Reading edits to a minibinder for an abasic site processing protein

Target, an abasic site processing protein (possibly one domain of it) from a Gemmatimonadaceae bacterium: MCGRATIIETGESIPDRFSFSERTNSYSIFRPRYNLSPRQDILVIHVDPETARPTLRAMHWNFVPGHLRGADEVARFDREYSTFNARLERASSAPTFRSAWRRQRCLVIVDGIIEWTGAKGSRVPYRIRRPDGAPFAMAGLWDRWQGVDGDPLWSCTVIVGAADEWFGRYHHRMARLLEPEQYERWLDPALTDASAVQALLEEHPYPMETLVADRISPRVNNPGYDAADCITPVAG

Starting binder, 75 residues: SEEKLRKDLKDVLLHILTADYPEGSYEFDKKDKEIKKELNAMSLEELQKLEKELREKYKDDFYIMYMFKQFDKEN

Here is the predicted structure of the unmutated complex.
């Protein structure tokens, strides 16, 4: 599953690379992450419903439906259901995701995806990245849960499809990566036709074979361990 | 129609019965395939019995009951 990531380059680098977006306070305090896990904050670009502008924000990485009735139900949902991935094959029709599929798409910004490869009980972690280490965007969906008296909860999921031949060496499902030429259309809340959204992801497959995979330390197995040596390549 | 009801009911029951697995996991794939096979083998009467059982089991789970609410709007 696509459930671990890295985002090392922060500060001015992300806003510069995604200059079409406006940053938020949640981005301004976001620190580098070497072993980012579900239910933690992850960097997202989405069209802000209040400003109608592409906006760089940290969001909770586990999709929390905006229609839940109160904080206790949100907490129970977030504990009991793992919605940090959405299957490409079902997202457009699934009750959980179908509204977001039509209107609430986002870019989930990372610079590495961590996958465990091999037989159960002997799996080896790999960090999959661009050769230059630069950030890239995964297709995602977001929602906003309005709290009673305070800050909304922004949350997201990563869209995952069947792995191609290259990524399938590491895991059978892969995040749907987007090229920069696709960002504007993917984010556009006026694109509401579910089939057109599907076609956008399928018409321009990201060339996954241009990525590289580093074998990394098994200390990433501990989701509480988050230090720079998580991403140091290790020998064979 | 009865065909639409059968299709919509199988879809919602599949979502409910797989809701607690991360959708990118090997375990989800295995469960999803198994449940689809079981639901496809059921008559409409059997599907409706399962629906009733799941509504009772999850009556206090707003997320699951929301899925049934969406199904009810269309059927």

The site on the target combines aromatic residues (F77, Y81, F84), nonpolar L68 and P95, histidines (H67, H171, H172), arginines (R69, R76, R87, R90, R98) and acidic E73 and E80. The binder meets it with helices 1, 2 and 4 and two loops. Every structure and change in binding described here is computed, and none is confirmed by experiment. Each design edits the running best, initially the starting binder, and is compared with it.

1. Before D60Y goes on an order sheet, does it hurt binding? Prediction: Yes, severely. Binder D60, in the loop before helix 4, hydrogen-bonds through its backbone to target R76, and the tyrosine version has no reliable placement. Tyrosine keeps that backbone group, so the contact does not explain the loss; the loop may need a small or acidic residue.

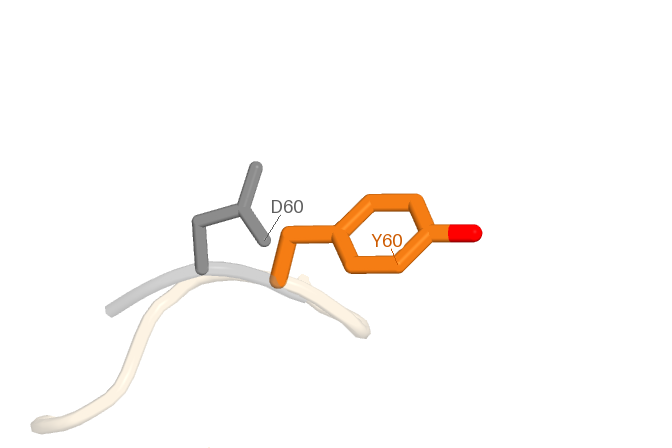
D60Y, with the old side chain gray, the new one orange and no target residue near enough to appear in blue. In every panel, a dashed line is a polar contact in that particular model; the text follows the consensus of the predictions, so the two can differ.

2. Does H15F strengthen or weaken the complex? Prediction: It strengthens it. On binder helix 1, histidine hydrogen-bonds to target R90 and rests against R90, A94 and P95. Phenylalanine gives up the bond but keeps all three neighbours, probably suiting their nonpolar surfaces better. Elsewhere, binder E23 and Y26 reach target N85 and R123, while binder D32 loses its salt bridge to R90. H15F enters the running best.

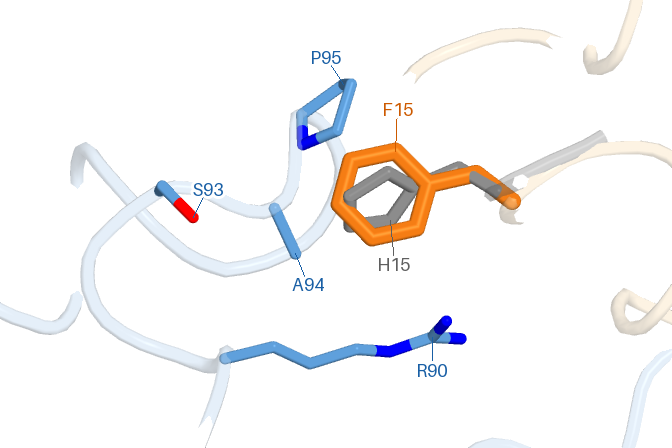
H15F beside target R90, S93, A94 and P95.

3. Do F62L and Y63L make this a weaker binder? Prediction: Yes, much weaker. On binder helix 4, F62 lies against target L68 and E73, while Y63 touches target F77, Y81 and T96 and hydrogen-bonds to T96. With two leucines, no dependable complex emerges. Lost ring surface or the lost hydroxyl could matter, but neither edit is isolated.

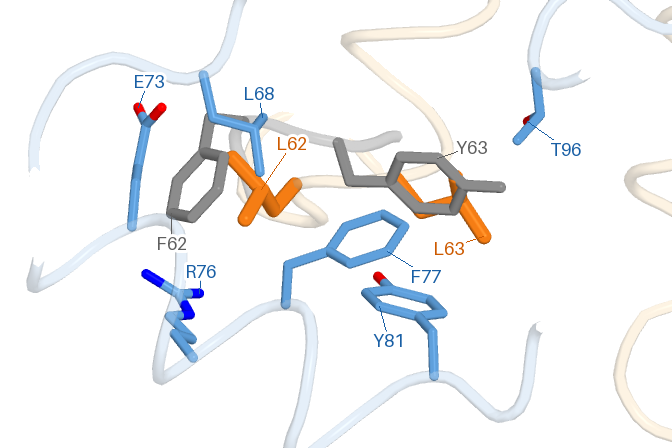
F62L and Y63L among target L68, E73, F77, Y81 and T96.

4. Does the F62E variant gain or lose affinity? Prediction: It loses a great deal. Glutamate replaces the binder ring that covers target L68 and E73, and the binder's position becomes uncertain. In this background, bringing a negative charge near E73 may cost more than it returns.

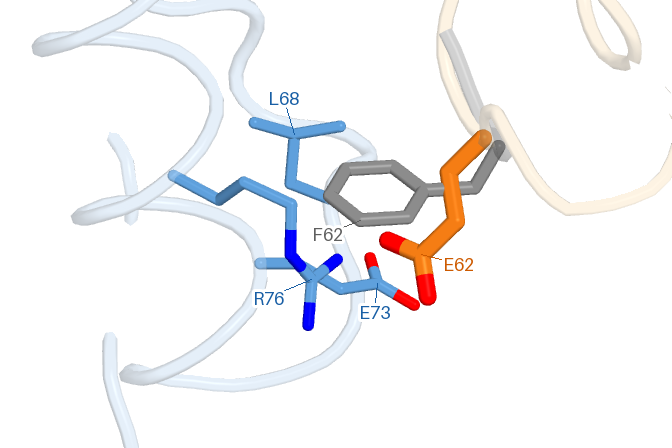
F62E laid onto the earlier pose, near target L68, E73 and R76.

5. What does Y26K do to complex formation? Prediction: It strongly disfavours it. Y26, on binder helix 2, leans on target R123, H171 and H172; with lysine, no trustworthy arrangement is found. This version of the interface may depend on the tyrosine's broad contact.

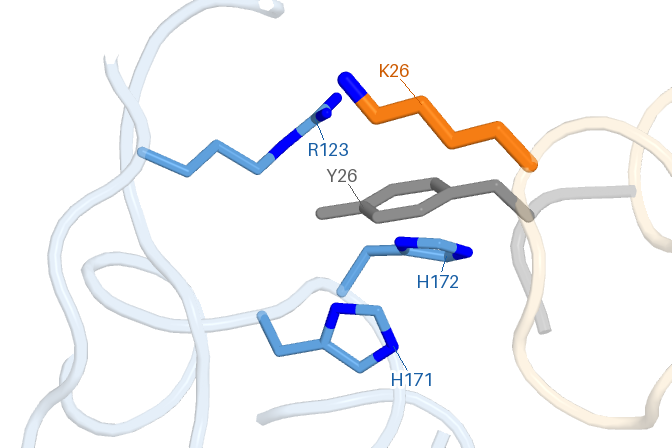
Y26K near target R123, H171 and H172.

6. Before ordering M67N with E74Y, should we expect binding to suffer? Prediction: Yes, badly. On binder helix 4, M67 covers target P95 and E74 forms a salt bridge with target R98. The variant has no convincing placement. Asparagine shortens a nonpolar contact and tyrosine removes a charge partner, so either could be responsible.

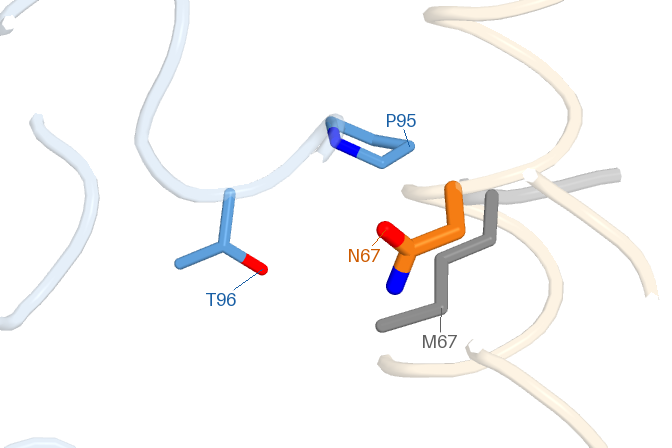
M67N near target P95 and T96.

7. Do F28Y and Y63F tighten or loosen the complex? Prediction: They loosen it greatly, leaving the binding mode unresolved. One adds a hydroxyl to the binder helix 2 ring lying against target R87 and R90. The other removes the hydroxyl from binder Y63, which hydrogen-bonds to target T96. Losing that bond is a plausible cause, though the edits cannot be separated.

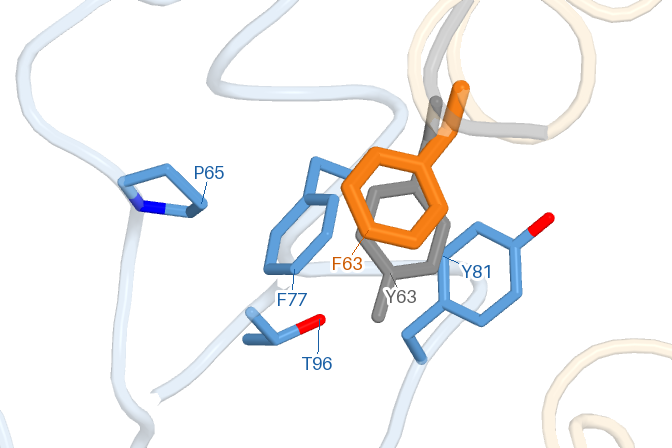
Y63F among target P65, F77, Y81 and T96.

8. Do I64P and E74F weaken the binder? Prediction: Yes, by a wide margin. Binder I64 touches target Y81, and binder E74 pairs with target R98; afterwards, no reliable complex is modelled. Proline may distort helix 4, and phenylalanine cannot form a salt bridge, but their shares are unknown.

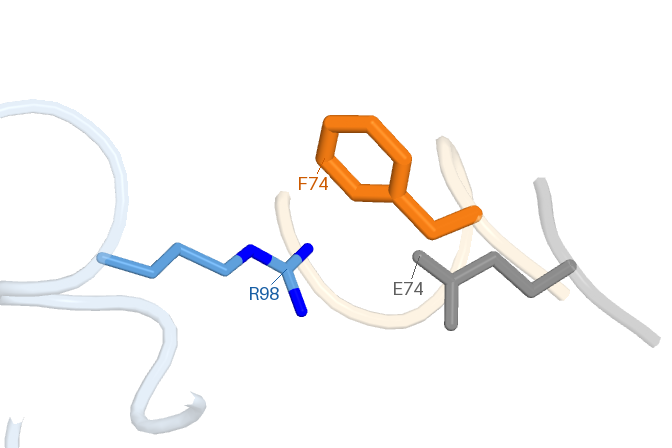
E74F beside target R98.

9. Does affinity rise or fall with Y26F and D32A? Prediction: It falls sharply, and the placement becomes doubtful. On binder helix 2, Y26 contacts target R123, H171 and H172, while D32 only grazes target R90. The edits remove a hydroxyl and a carboxylate, neither with an evident bond to the target, so the contacts leave this large loss unexplained.

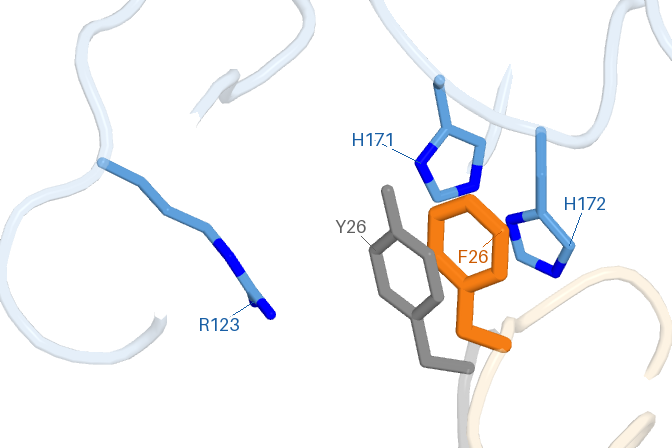
Y26F laid onto the earlier pose, by target R123, H171 and H172.

10. How does Y66H affect complex formation? Prediction: It is heavily disfavoured. Y66, on binder helix 4, rests against target H67, and the histidine variant finds no settled position. A smaller, more polar ring may offer too little in this background, although one contact hardly accounts for so much.

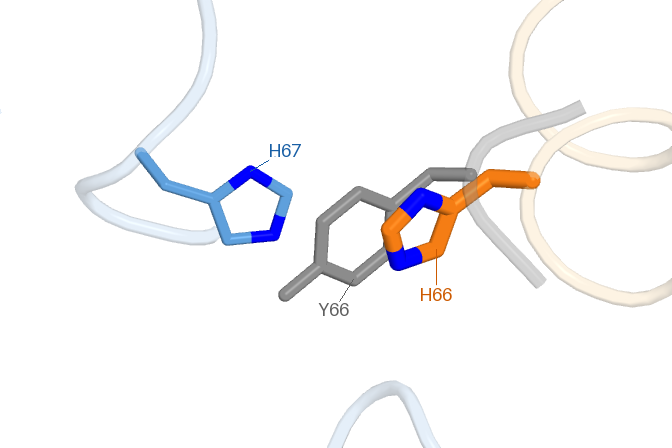
Y66H beside target H67.

11. Before T18W and F28Y are ordered, do they harm binding? Prediction: Yes, greatly. T18, on binder helix 1, hydrogen-bonds to target R90, and binder F28 lies against target R87 and R90. The variant cannot be placed reliably. Two larger side chains may crowd these arginines, but neither is tested alone.

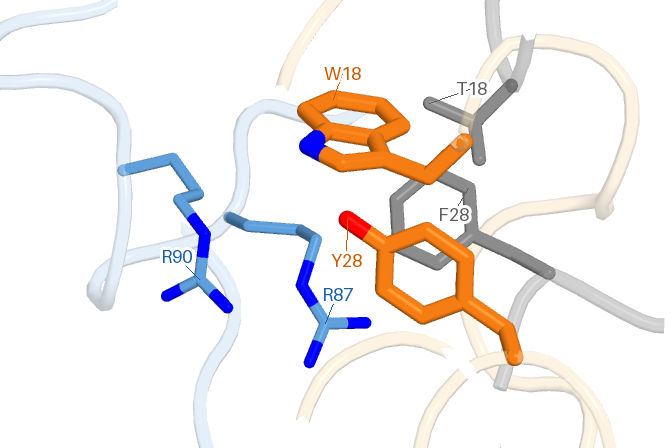
T18W and F28Y around target R87 and R90.

12. Does D32S strengthen or weaken the complex? Prediction: It weakens it drastically, leaving no credible pose. Binder D32 makes only glancing contact with target R90, which does not explain the result. Its negative charge may help at a distance among the arginines, an idea consistent with the design containing D32A.

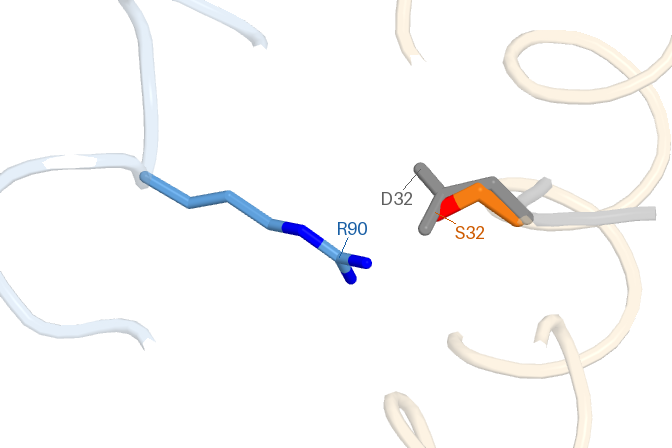
D32S laid onto the earlier pose, near target R90.

13. Do Y26I and Y63F make a weaker binder? Prediction: Yes, far weaker, with no dependable arrangement. Isoleucine removes the binder ring facing target R123, H171 and H172, and phenylalanine removes the hydroxyl available to target T96. Every design altering binder Y63 fares poorly, but always with a second edit present.

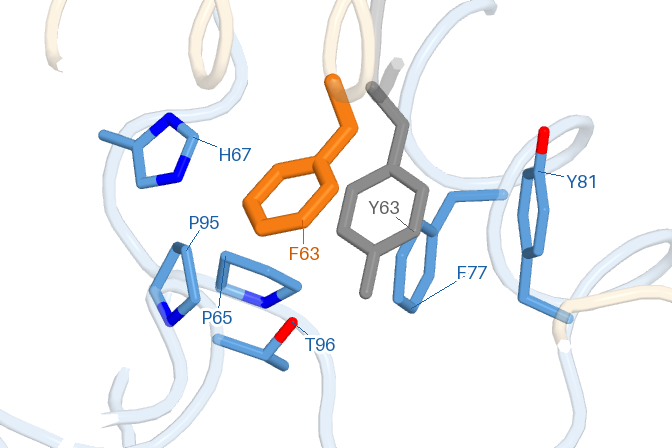
Y63F near target P65, H67, F77, Y81, P95 and T96.

14. Does the D20K, F62E variant gain or lose affinity? Prediction: It gains a great deal. D20, on binder helix 1, has no stable target contact, whereas lysine forms a salt bridge with target E80 and lies against Y81. Binder E62 keeps the phenylalanine's contacts with target L68 and E73, despite sharing E73's charge. It adds a salt bridge to target R69, a hydrogen bond to R69's backbone, and one from its own backbone to E73. Since F62E alone does poorly in design 4, D20K makes the difference, perhaps by steadying a pose in which glutamate reaches R69. D20K alone is untested. Both edits enter the running best.

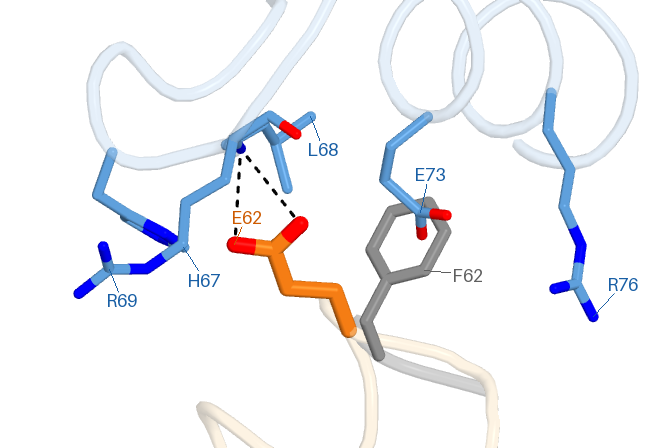
F62E among target H67, L68, R69, E73 and R76.

15. What do D61N and E62F do to complex formation? Prediction: They disfavour it. Asparagine at binder loop position 61 keeps the hydrogen bond to target Y81 and removes a negative charge near target E73 and E80. Phenylalanine at 62 still touches target R69 and E73, but loses the L68 contact and both bonds to R69. Those losses may outweigh the relief from repulsion, though neither edit is isolated.

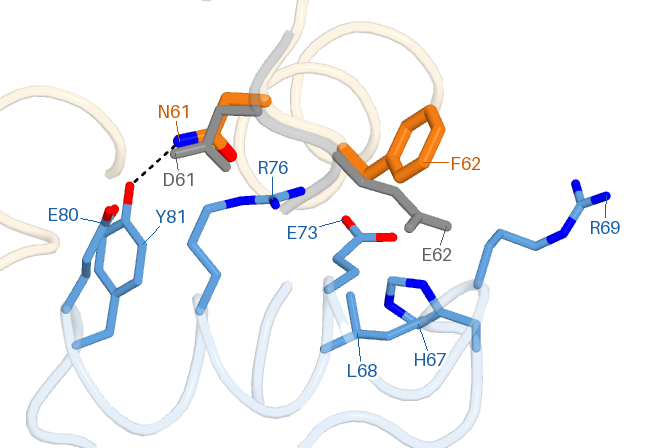
D61N and E62F near target L68, R69, E73, E80 and Y81.

16. Before Y26K and Y66H go on the order sheet, do they hurt binding? Prediction: No, they help. Binder K26 keeps contact with target H172 but not H171, and binder H66 still meets target H67. Helix 1 changes partners: binder D11 gains a salt bridge to target R90 and touches P95, binder L14 meets R90, and binder F15 leaves R90 and A94. Each edit does badly alone in the earlier background, so their pairing or the presence of K20 and E62 may matter; their own contacts do not explain the gain. Both enter the running best.

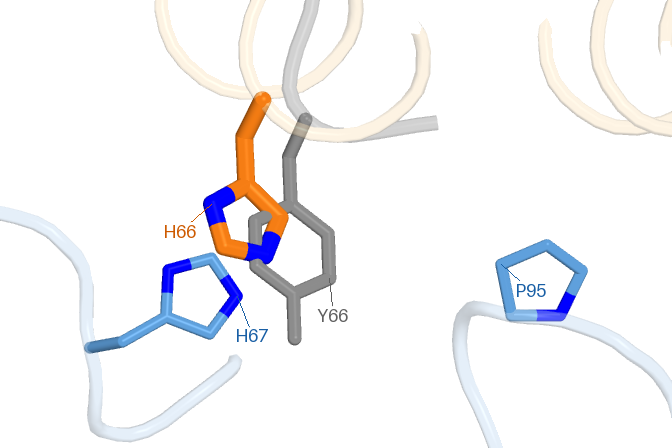
Y66H with target H67 and P95.

17. Does F15D strengthen or weaken the complex? Prediction: It weakens it. Binder F15 now sits against target F77 and Y81. With aspartate the binder shifts, and D15 forms a salt bridge with target R90, touches P95 and hydrogen-bonds to T96. Binder P22 loses target F84, and binder E23 loses its bond to the backbone of target R87. The new polar contacts apparently fail to repay these losses and the missing ring, in keeping with phenylalanine's advantage over histidine.

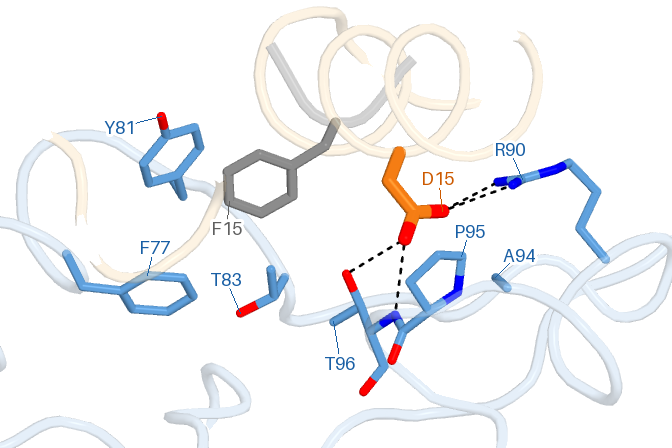
F15D among target F77, Y81, R90, P95 and T96.

18. Does L14A make this a weaker binder? Prediction: No, binding is about the same. Leucine on binder helix 1 rests against target R90, whereas alanine just brushes target R87. Binder D29 loses its salt bridge to R87 but also its unfavourable closeness to target E89. The leucine contact seems dispensable, and the running best keeps L14.

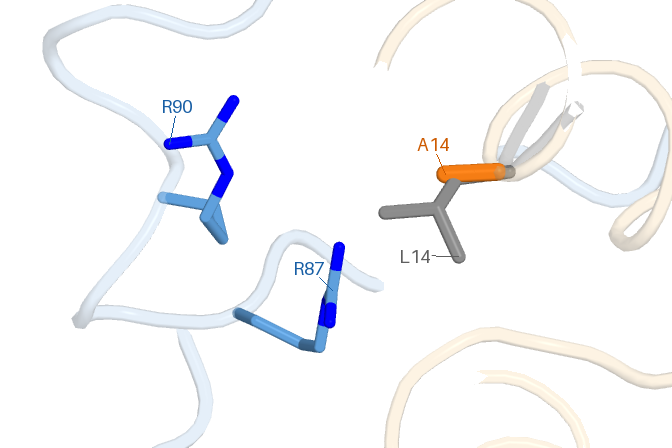
L14A near target R87 and R90.

The best overall is design 16, which carries H15F, D20K, Y26K, F62E and Y66H. It has a confidently modelled interface and is predicted to bind far better than the starting binder.

Final sequence: SEEKLRKDLKDVLLFILTAKYPEGSKEFDKKDKEIKKELNAMSLEELQKLEKELREKYKDDEYIMHMFKQFDKEN

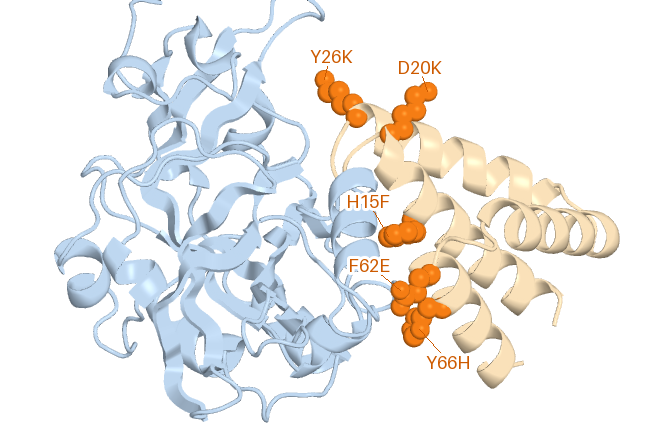
The whole final complex, with the target pale blue, the binder pale orange and side chains that differ from the start as orange spheres.

What does this target want from a binder? The predictions favor a nonpolar ring at binder position 15, finally against target F77 and Y81, over histidine or aspartate. They also favor keeping binder Y63, which lies against target F77 and hydrogen-bonds to T96, and binder M67 on target P95, although evidence for these two comes from paired edits.

Around these contacts, the modelled interface sets acidic binder residues against target arginines: D11 with R90, D29 with R87 and R173, D32 with R87, E62 with R69, and E74 with R98. Glutamate at 62 is favored only alongside lysine at 20, although that lysine's salt bridge to target E80 is not evident in the final model. Binder K26 and H66, facing target H172 and H67, are likewise favored together in the later background, while position 14 tolerates alanine.

The predictions argue against tyrosine at binder position 60 and against removing the charge at 32. Less directly, they discourage aromatics at 74, added bulk at 18 and 28, and proline in helix 4. Above all, they favor judging an edit in context, since one that does poorly alone can belong to the best combination.